The target is telomeric repeat-binding factor 2 from Eubacteriales, possibly a single domain of it.

Target sequence: MFFACGCSKEKNELNNNEINKTEIEKTQNISKFPEEIVLVDEDNLQINAISKDFVNNEGQILLKIINKSDEKFTISLDKLYFSEIEKKANLLCEIDSNSTINEYIKIEDIHSLEDLNDKIEGAFILNGNENNQYKFLFKT

Starting antibody Fv, numbered sequentially along each chain: VH: QVQLQQSGAELVRPGTSVKVSCKASGYTFTDYQIEWIKQRPGQGLEWIGVISPYNGIANYNEKFRVKATLTADKSSSTAYMQLSSLTSDDSAVYFCARGDYGYWGQGTLVTVSA VL: DIVMTQAAPSVPVTPGESVSISCRSSKSFLGGYALRYLFWFLQRPGQSPQVLIYRASRRHSGVPDRFSGSGSGTAFTLRISRVEAEDVGVYYCMQEVRFPYTFGSGTRLEIK

Predicted starting complex, target first:
Amino acid sequence: MFFACGCSKEKNELNNNEINKTEIEKTQNISKFPEEIVLVDEDNLQINAISKDFVNNEGQILLKIINKSDEKFTISLDKLYFSEIEKKANLLCEIDSNSTINEYIKIEDIHSLEDLNDKIEGAFILNGNENNQYKFLFKT
Amino acid sequence: QVQLQQSGAELVRPGTSVKVSCKASGYTFTDYQIEWIKQRPGQGLEWIGVISPYNGIANYNEKFRVKATLTADKSSSTAYMQLSSLTSDDSAVYFCARGDYGYWGQGTLVTVSA
Amino acid sequence: DIVMTQAAPSVPVTPGESVSISCRSSKSFLGGYALRYLFWFLQRPGQSPQVLIYRASRRHSGVPDRFSGSGSGTAFTLRISRVEAEDVGVYYCMQEVRFPYTFGSGTRLEIK
């Protein structure tokens, strides 16, 4: 979080609140989806996209991941599309049994937040013990 | 230009192991998975598994889980498949393919003969 | 495992005719979007397979527009209009909806 130069030197507590809010909003460059986007909703797994961000030609989609099973998984991404345009994207995380985590998908070659729209398609890969593996397709 | 170059034909005895290589060039190796496919003489195609060179995670057809081991070496842009405990049923042509299937290796013939 | 069935093991054809090659899956692909993980390949004699159709209906770069893919649920079709001599070979469907990925048994296109 940083202040963008909007450059009022108002350091009074009254003025500070208004300027700080504006600069914080400018520097975050984060947009929440109007509602969480459900990507996966299965008996043992839920994955929702909750916000998007764009920094230095890298897109970031924040996921909320809920593992409802008794097994720990490694989660990775197979393919990711926005409006049927494939983007090179990376996700690698672990999720313990019966737990919830937040993790980012990191997406290459994003030029604006409009590239990160709500028409999302792809697949998650889960790997557990003993060749216990799943592929969950999604499309919004 | 994208190319997947596989190692040469192998003639091996039952019970031994063989390691087939698939060297990628013309693209960023870690951007695409590498798929492995078996084809016995005169027969159809059978998926063995896939490996991500990015994170090293492989996923296998259960039929091949004990038979095949998939690895990838980022520094040489090369994927490998090792087949163990070879039998005559393992005699086949083995293909690697990029994860989008737009590019395939030329195939590696493995012949298991007593 | 999802079984991909190509009921016709071979189809003889005269150049210039149109043909359809069928593929059925043993499980319905969930939602129409799972169709996008269906592929069609051609393997010419002595060659590696090459992708013709990806995402059920999209032609790969350089594939003539006389090839088209369609289907829904459990039934999928590759149509080849105005067959040419270079179209001979074995055609495979394949699914990447669930592990393990599986190919159809293949349909050989033969010139009379």
């Amino acid at each position: 979080m940083f202040f963008a130069c909007g450059c009022s030197k108002e350091k009074n507590e009254l003025n500070n609140n208004e300027i700080n809010k504006t600069e914080i909003e400018k520097t975050q460059n984060i947009s929440k989806f109007p509602e969480e986007i459900v990507l996966v909703d299965e008996d043992n797994l839920q994955i929702n996209a909750i916000s998007k961000d764009f920094v230095n030609n890298e897109g970031q989609i924040l996921l909320k991941i809920i593992n409802k099973s008794d097994e720990k998984f490694t989660i990775s991404l197979d393919k990711l599309y926005f409006s049927e345009i494939e983007k090179k994207a990376n996700l690698l995380c672990e999720i313990d049994s019966n737990s919830t985590i937040n993790e980012y998908i990191k997406i290459e070659d994003i030029h604006s937040l409009e590239d990160l729209n709500d028409k999302i398609e792809g697949a998650f890969i889960l790997n557990g013990n003993e060749n216990n593996q799943y592929k969950f397709l999604f499309k919004t | 230009q994208v190319q997947l170059q596989q190692s040469g034909a192998e003639l091996v005895r039952p019970g031994t192991s063989v390691k087939v290589s698939c060297k990628a060039s013309g693209y960023t190796f870690t951007d695409y998975q590498i798929e492995w496919i078996k084809q016995r003489p005169g027969q159809g195609l059978e998926w063995i598994g896939v490996i991500s060179p990015y994170n090293g995670i492989a996923n296998y057809n259960e039929k091949f889980r004990v038979k095949a081991t998939l690895t990838a070496d980022k520094s040489s842009s090369t994927a490998y498949m090792q087949l163990s405990s070879l039998t005559s049923d393992d005699s086949a042509v083995y293909f690697c393919a990029r994860g989008d299937y737009g590019y395939w290796g030329q195939g590696t013939l493995v012949t298991v003969s007593a | 495992d999802i079984v991909m069935t190509q009921a016709a093991p071979s189809v003889p054809v005269t150049p210039g005719e149109s043909v359809s090659i069928s593929c059925r899956s043993s499980k319905s692909f969930l939602g129409g979007y799972a169709l996008r993980y269906l592929f069609w390949f051609l393997q010419r004699p002595g060659q590696s397979p090459q992708v013709l159709i990806y995402r059920a209906s999209r032609r790969h770069s350089g594939v003539p527009d006389r090839f088209s893919g369609s289907g829904s649920g459990t039934a999928f079709t590759l149509r080849i209009s105005r067959v040419e001599a270079e179209d001979v070979g074995v055609y495979y469907c394949m699914q990447e909806v669930r592990f393990p990925y599986t190919f159809g048994s293949g349909t050989r296109l033969e010139i009379k």

All structures and binding effects here are computed, and none has been tested experimentally.

## Step 1: light Y33L and Y37A

Replacing these CDR-L1 tyrosines, as light Y33L and Y37A, is expected to reduce affinity sharply. In the starting design, light Y33 lies against target L137, F138 and K139, while light Y37 also covers L137. The variant cannot be placed reliably on the target. Smaller side chains probably leave this largely hydrophobic patch poorly covered, though either replacement could be responsible. The starting design remains the template, the best design so far on which each step builds.

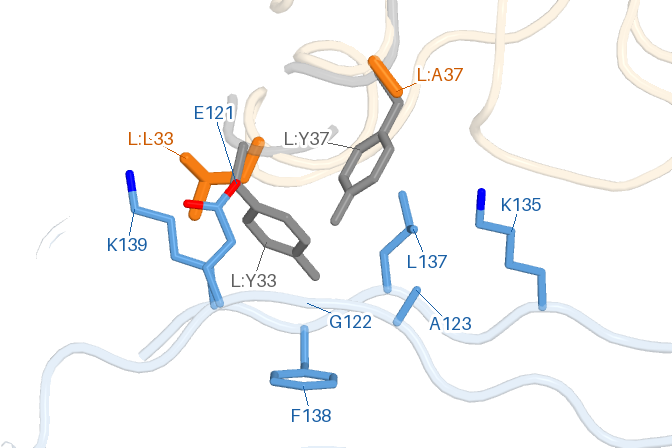
Light Y33L and Y37A overlaid on the earlier pose near target L137, F138 and K139, with old side chains gray, new ones orange and target residues blue. These views use one predicted model apiece and draw its polar contacts as dashes; some don't hold up in repeat predictions, and the text doesn't count them.

## Step 2: light Y37D

With light Y37D alone, predicted binding is far weaker. The ring that rested on target L137 is gone, and no dependable binding mode emerges. Aspartate is short and costly to strip of water, so it is likely a poor neighbour for leucine. The template keeps its tyrosine.

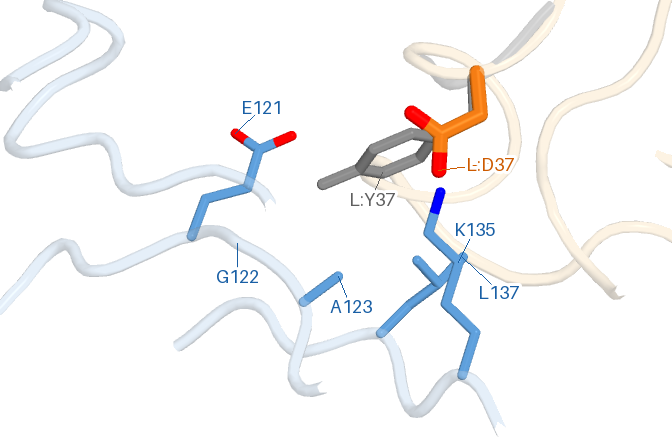
Light Y37D superimposed on the earlier pose, beside target E121, K135 and L137.

## Step 3: light R36F, R55L and Y101V

Together, light R36F, R55L and Y101V are predicted to be very harmful. In the template, light R36 forms salt bridges with target E84 and E121. Light R55 pairs with target E121 and leans on Y81, and light Y101 hydrogen-bonds to target K135. Nonpolar side chains can supply none of these polar bonds, which plausibly explains why the variant's placement is uncertain. Their separate costs are unknown, and all are dropped.

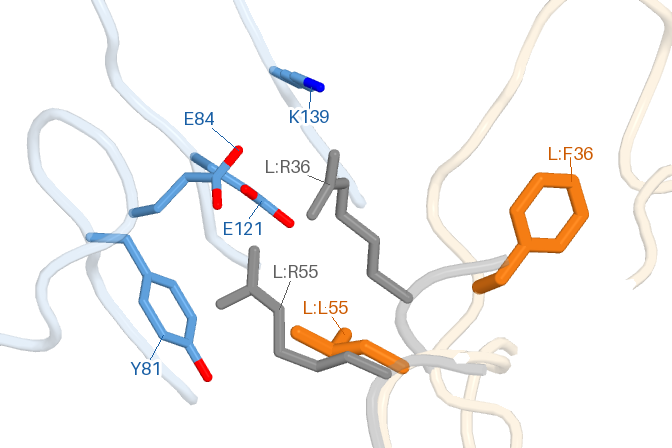
Light R36F and R55L laid onto the earlier pose, with target Y81, E84, E121 and K139.

## Step 4: heavy S52Y and light L30E

Heavy S52Y with light L30E is expected to enhance affinity. The serine in CDR-H2 has no consistent partner, whereas the tyrosine reaches target I125 and hydrogen-bonds to target D78. Heavy Q33 also gains a hydrogen bond to D78.

Tyrosine seems well suited to a spot where a hydrophobic side chain sits near a carboxylate. Light position 30 makes no lasting contact before or after, so the heavy replacement is the likelier cause, although it is not tested alone. Both enter the template.

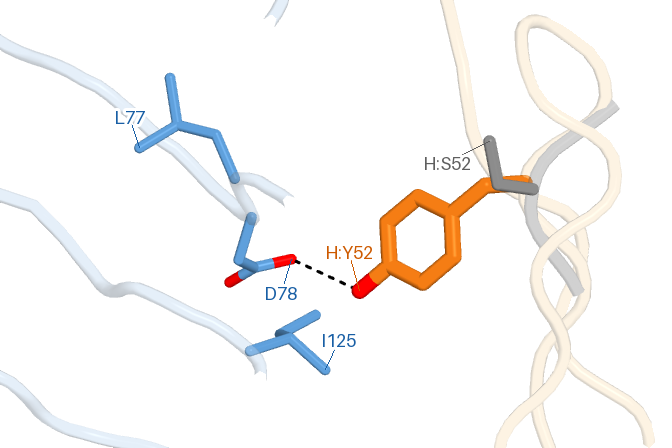
Heavy S52Y beside target L77, D78 and I125.

## Step 5: heavy Y52F and Y54S

After heavy Y52F and Y54S, computed binding goes down. Heavy F52 still rests on target I125 but lacks the hydroxyl that bonded to D78. Heavy Y54 hydrogen-bonds to the backbone of target L77 in the current template, while serine finds no stable contact. Either lost bond could matter, and both tyrosines stay.

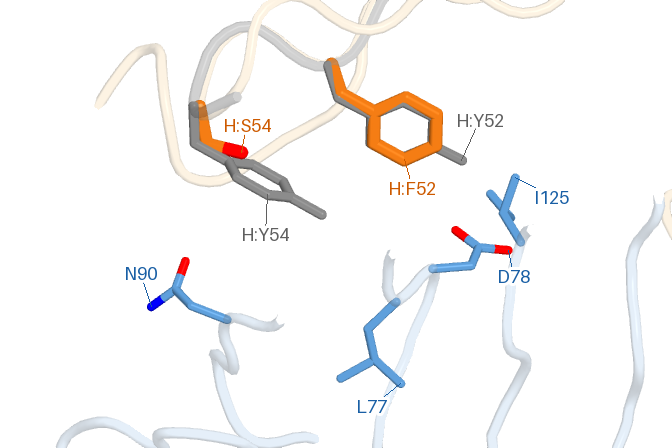
Heavy Y52F and Y54S with target L77, D78, N90 and I125.

## Step 6: light F99L

Light F99L, in CDR-L3, makes predicted binding much weaker. The phenylalanine spreads across target I125, Q133, Y134 and K135, and the leucine variant has no convincing docked arrangement. Hydrophobicity alone appears insufficient, perhaps because a broad, flat ring covers these strands better than a branched chain. The template is unchanged.

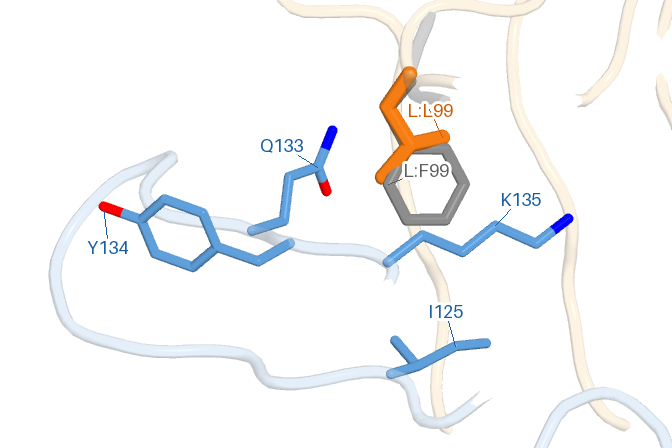
Light F99L overlaid on the earlier pose against target I125, Q133, Y134 and K135.

## Step 7: heavy Y52K and I57Y

Heavy Y52K plus I57Y is expected to reduce affinity greatly. Lysine might seem a natural partner for target D78, but it forms no salt bridge and only grazes target S76, L77 and I125. The tyrosine's bond to D78 disappears, as do those from heavy Q33 to D78 and heavy E62 to target N131.

Heavy Y57 keeps the isoleucine's contact with target L92 and adds T74, while heavy N55 settles against L92. The extra packing apparently cannot offset the losses, and neither replacement is kept.

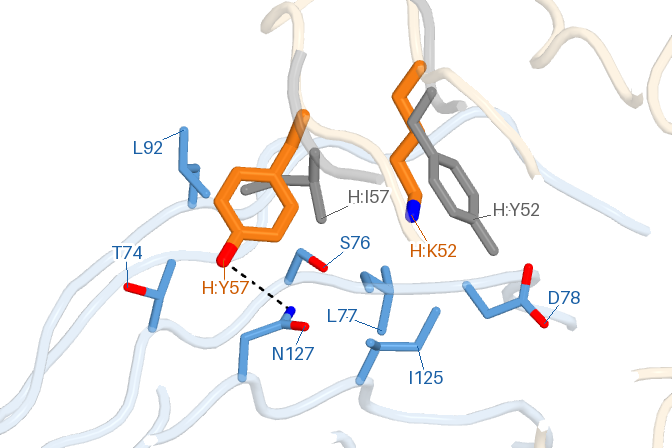
Heavy Y52K and I57Y among target T74, S76, D78, L92 and I125.

## Step 8: light Y33E and F99Y

With light Y33E and F99Y, computed binding goes down steeply. Light Y33 had covered target L137 and K139, and light F99 the patch around target I125 and Y134. The new complex is too uncertain to read contacts from. Glutamate removes an aromatic surface, and the added hydroxyl at light 99 may be awkward to bury, but this step cannot separate the effects. The template stands.

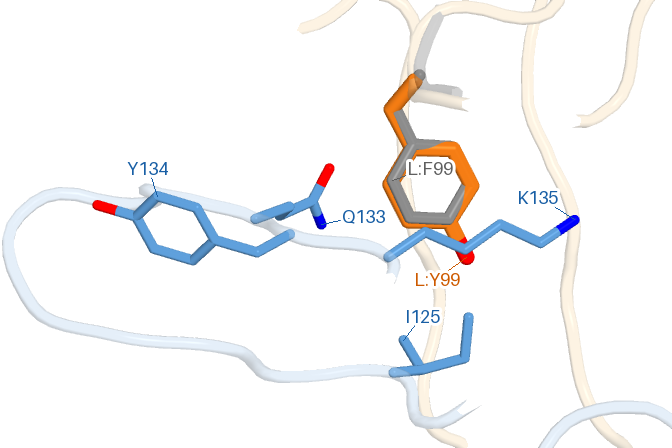
Light F99Y with target I125, Q133, Y134 and K135.

## Step 9: heavy Y52L and light Y33E

Combining heavy Y52L with light Y33E is predicted to be severely harmful. Leucine cannot reproduce the hydrogen bond to target D78, and glutamate lacks the ring that lay on target L137 and K139. Weakening both chains' contacts at once may be why no trustworthy pose results. Both replacements are discarded.

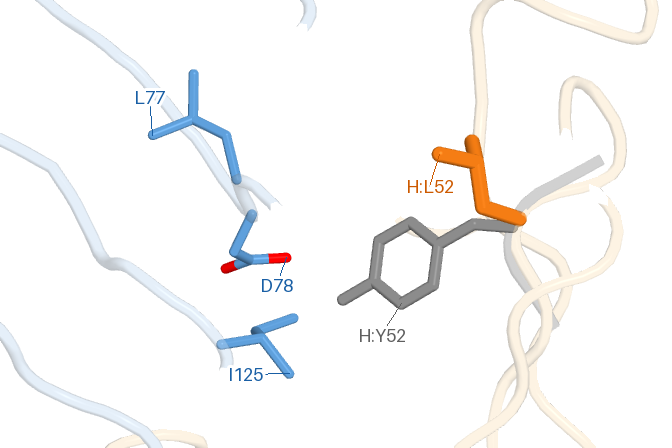
Heavy Y52L superimposed on the earlier pose near target L77, D78 and I125.

## Step 10: heavy I57H

For heavy I57H in CDR-H2, predicted binding is far weaker. Isoleucine sits against target L92, whereas histidine merely brushes T74 and L92. A new hydrogen bond from light R55 to target Y81 does not rescue the design. The more polar ring probably suits the leucine less well, though this modest change in contacts hardly explains so large a drop. Isoleucine stays.

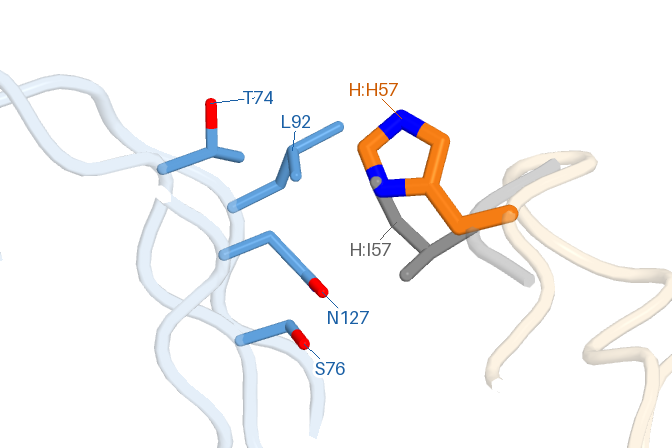
Heavy I57H near target T74, S76, L92 and N127.

## Step 11: heavy Y54H and N59Q, light A34F

Heavy Y54H, heavy N59Q and light A34F together are expected to reduce affinity substantially. In the template, heavy Y54 bonds to the target L77 backbone, heavy N59 bonds to target N127 and Q133, and light A34 just reaches target L137. The variant's position is unresolved. Glutamine's extra length could upset the hydrogen-bond geometry, but any of these replacements may contribute. None carries forward.

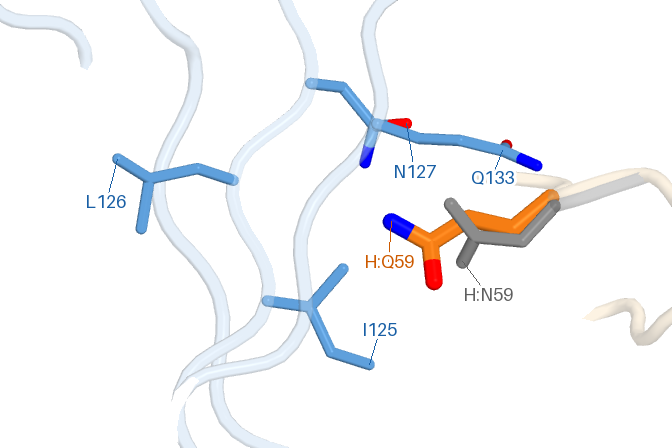
Heavy N59Q laid onto the earlier pose, with target I125, N127 and Q133.

## Step 12: heavy N55H

With heavy N55H in CDR-H2, computed binding goes up. Asparagine only skims target S76, L91 and L92, while histidine packs against S76 and L92. The larger ring seems to fill space the amide left open, so the residue that loosened contact at heavy 57 tightens it here. The gain comes despite light E96 now lying near the similarly charged target D78. Heavy H55 joins the template.

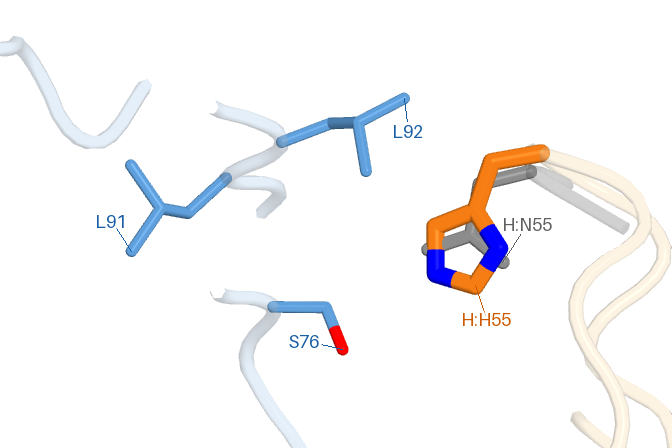
Heavy N55H beside target S76, L91 and L92.

## Step 13: light A34W

Light A34W in CDR-L1 is predicted to be harmless, leaving binding about the same. Tryptophan turns alanine's marginal touch on target L137 into real packing, and the contacts do not explain why no benefit follows. The template keeps alanine.

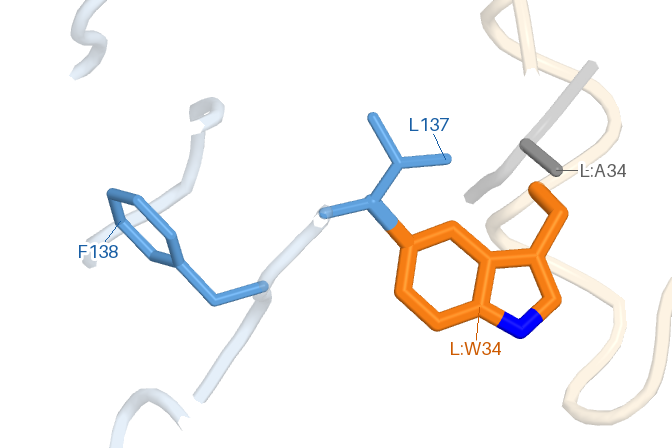
Light A34W next to target L137 and F138.

## Step 14: light G31A, G32S and A34W

As a set, light G31A, G32S and A34W are predicted to be helpful. Light W34 again lies on target L137, while light positions 31 and 32 have no persistent target contact before or after.

The light arginines also rearrange. Light R36 gains packing and a hydrogen bond with target Y81, and is no longer close to the positive target K139. Light R55 switches its salt bridge from target E121 to E84, and light R58 loses its bridge to E84.

Since the tryptophan alone is neutral, the glycine replacements appear to matter, by themselves or together with it. They may restrict the loop to a more suitable shape. All three enter the template.

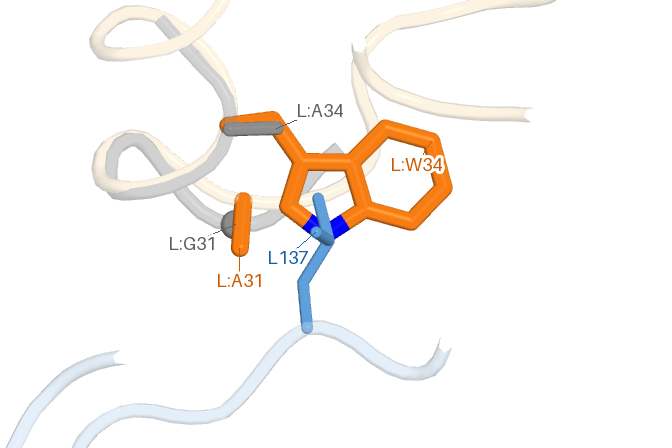
Light A34W and G31A with target L137.

## Step 15: light Y33E

Light Y33E on its own makes predicted binding weaker. Glutamate forms a salt bridge with target K139, but gives up the tyrosine's packing across L137, F138 and K139. Light R36 also loses its hydrogen bond to target Y81. The charge pair seems worth less than the ring's coverage, so the tyrosine is retained.

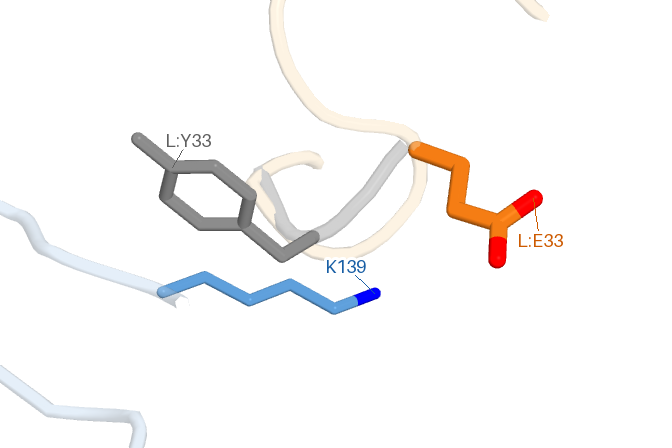
Light Y33E beside target K139, with the old binder overlaid on the new pose.

## The resulting design

The best design is the template from step 14, carrying heavy S52Y and N55H with light L30E, G31A, G32S and A34W. Its predicted binding is far stronger than the starting design's, and its interface is modeled with confidence.

Final sequence: VH: QVQLQQSGAELVRPGTSVKVSCKASGYTFTDYQIEWIKQRPGQGLEWIGVIYPYHGIANYNEKFRVKATLTADKSSSTAYMQLSSLTSDDSAVYFCARGDYGYWGQGTLVTVSA VL: DIVMTQAAPSVPVTPGESVSISCRSSKSFEASYWLRYLFWFLQRPGQSPQVLIYRASRRHSGVPDRFSGSGSGTAFTLRISRVEAEDVGVYYCMQEVRFPYTFGSGTRLEIK

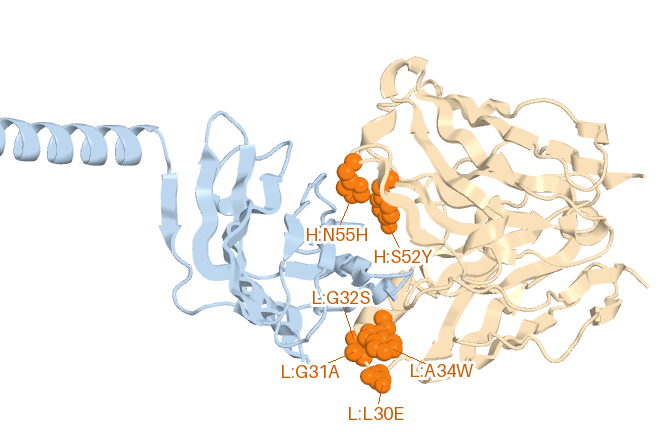
The whole final complex, with the target pale blue, the binder pale orange and side chains that differ from the start as orange spheres.

## What this target wants

The predictions favor aromatic coverage of the target's strands: light Y33 and Y37 around target L137, and light F99 over target I125 and Q133 to K135. They also favor positive side chains at light 36 and 55, facing the acidic patch of target E84 and E121. Hydrogen bonds from light Y101 to target K135 and from heavy N59 to target N127 and Q133 look worth preserving, although these residues and the arginines are only tested in combinations.

In CDR-H2, the preferred pattern is tyrosine at heavy 52 to span target D78 and I125, histidine at heavy 55 against target S76, and retention of heavy Y54 and I57. In CDR-L1, alanine and serine at light 31 and 32 are favored over glycines when light W34 is present.

The predictions argue against shrinking the central rings, exchanging them for charges even when an opposite charge is nearby, or making the salt-bridging positions nonpolar.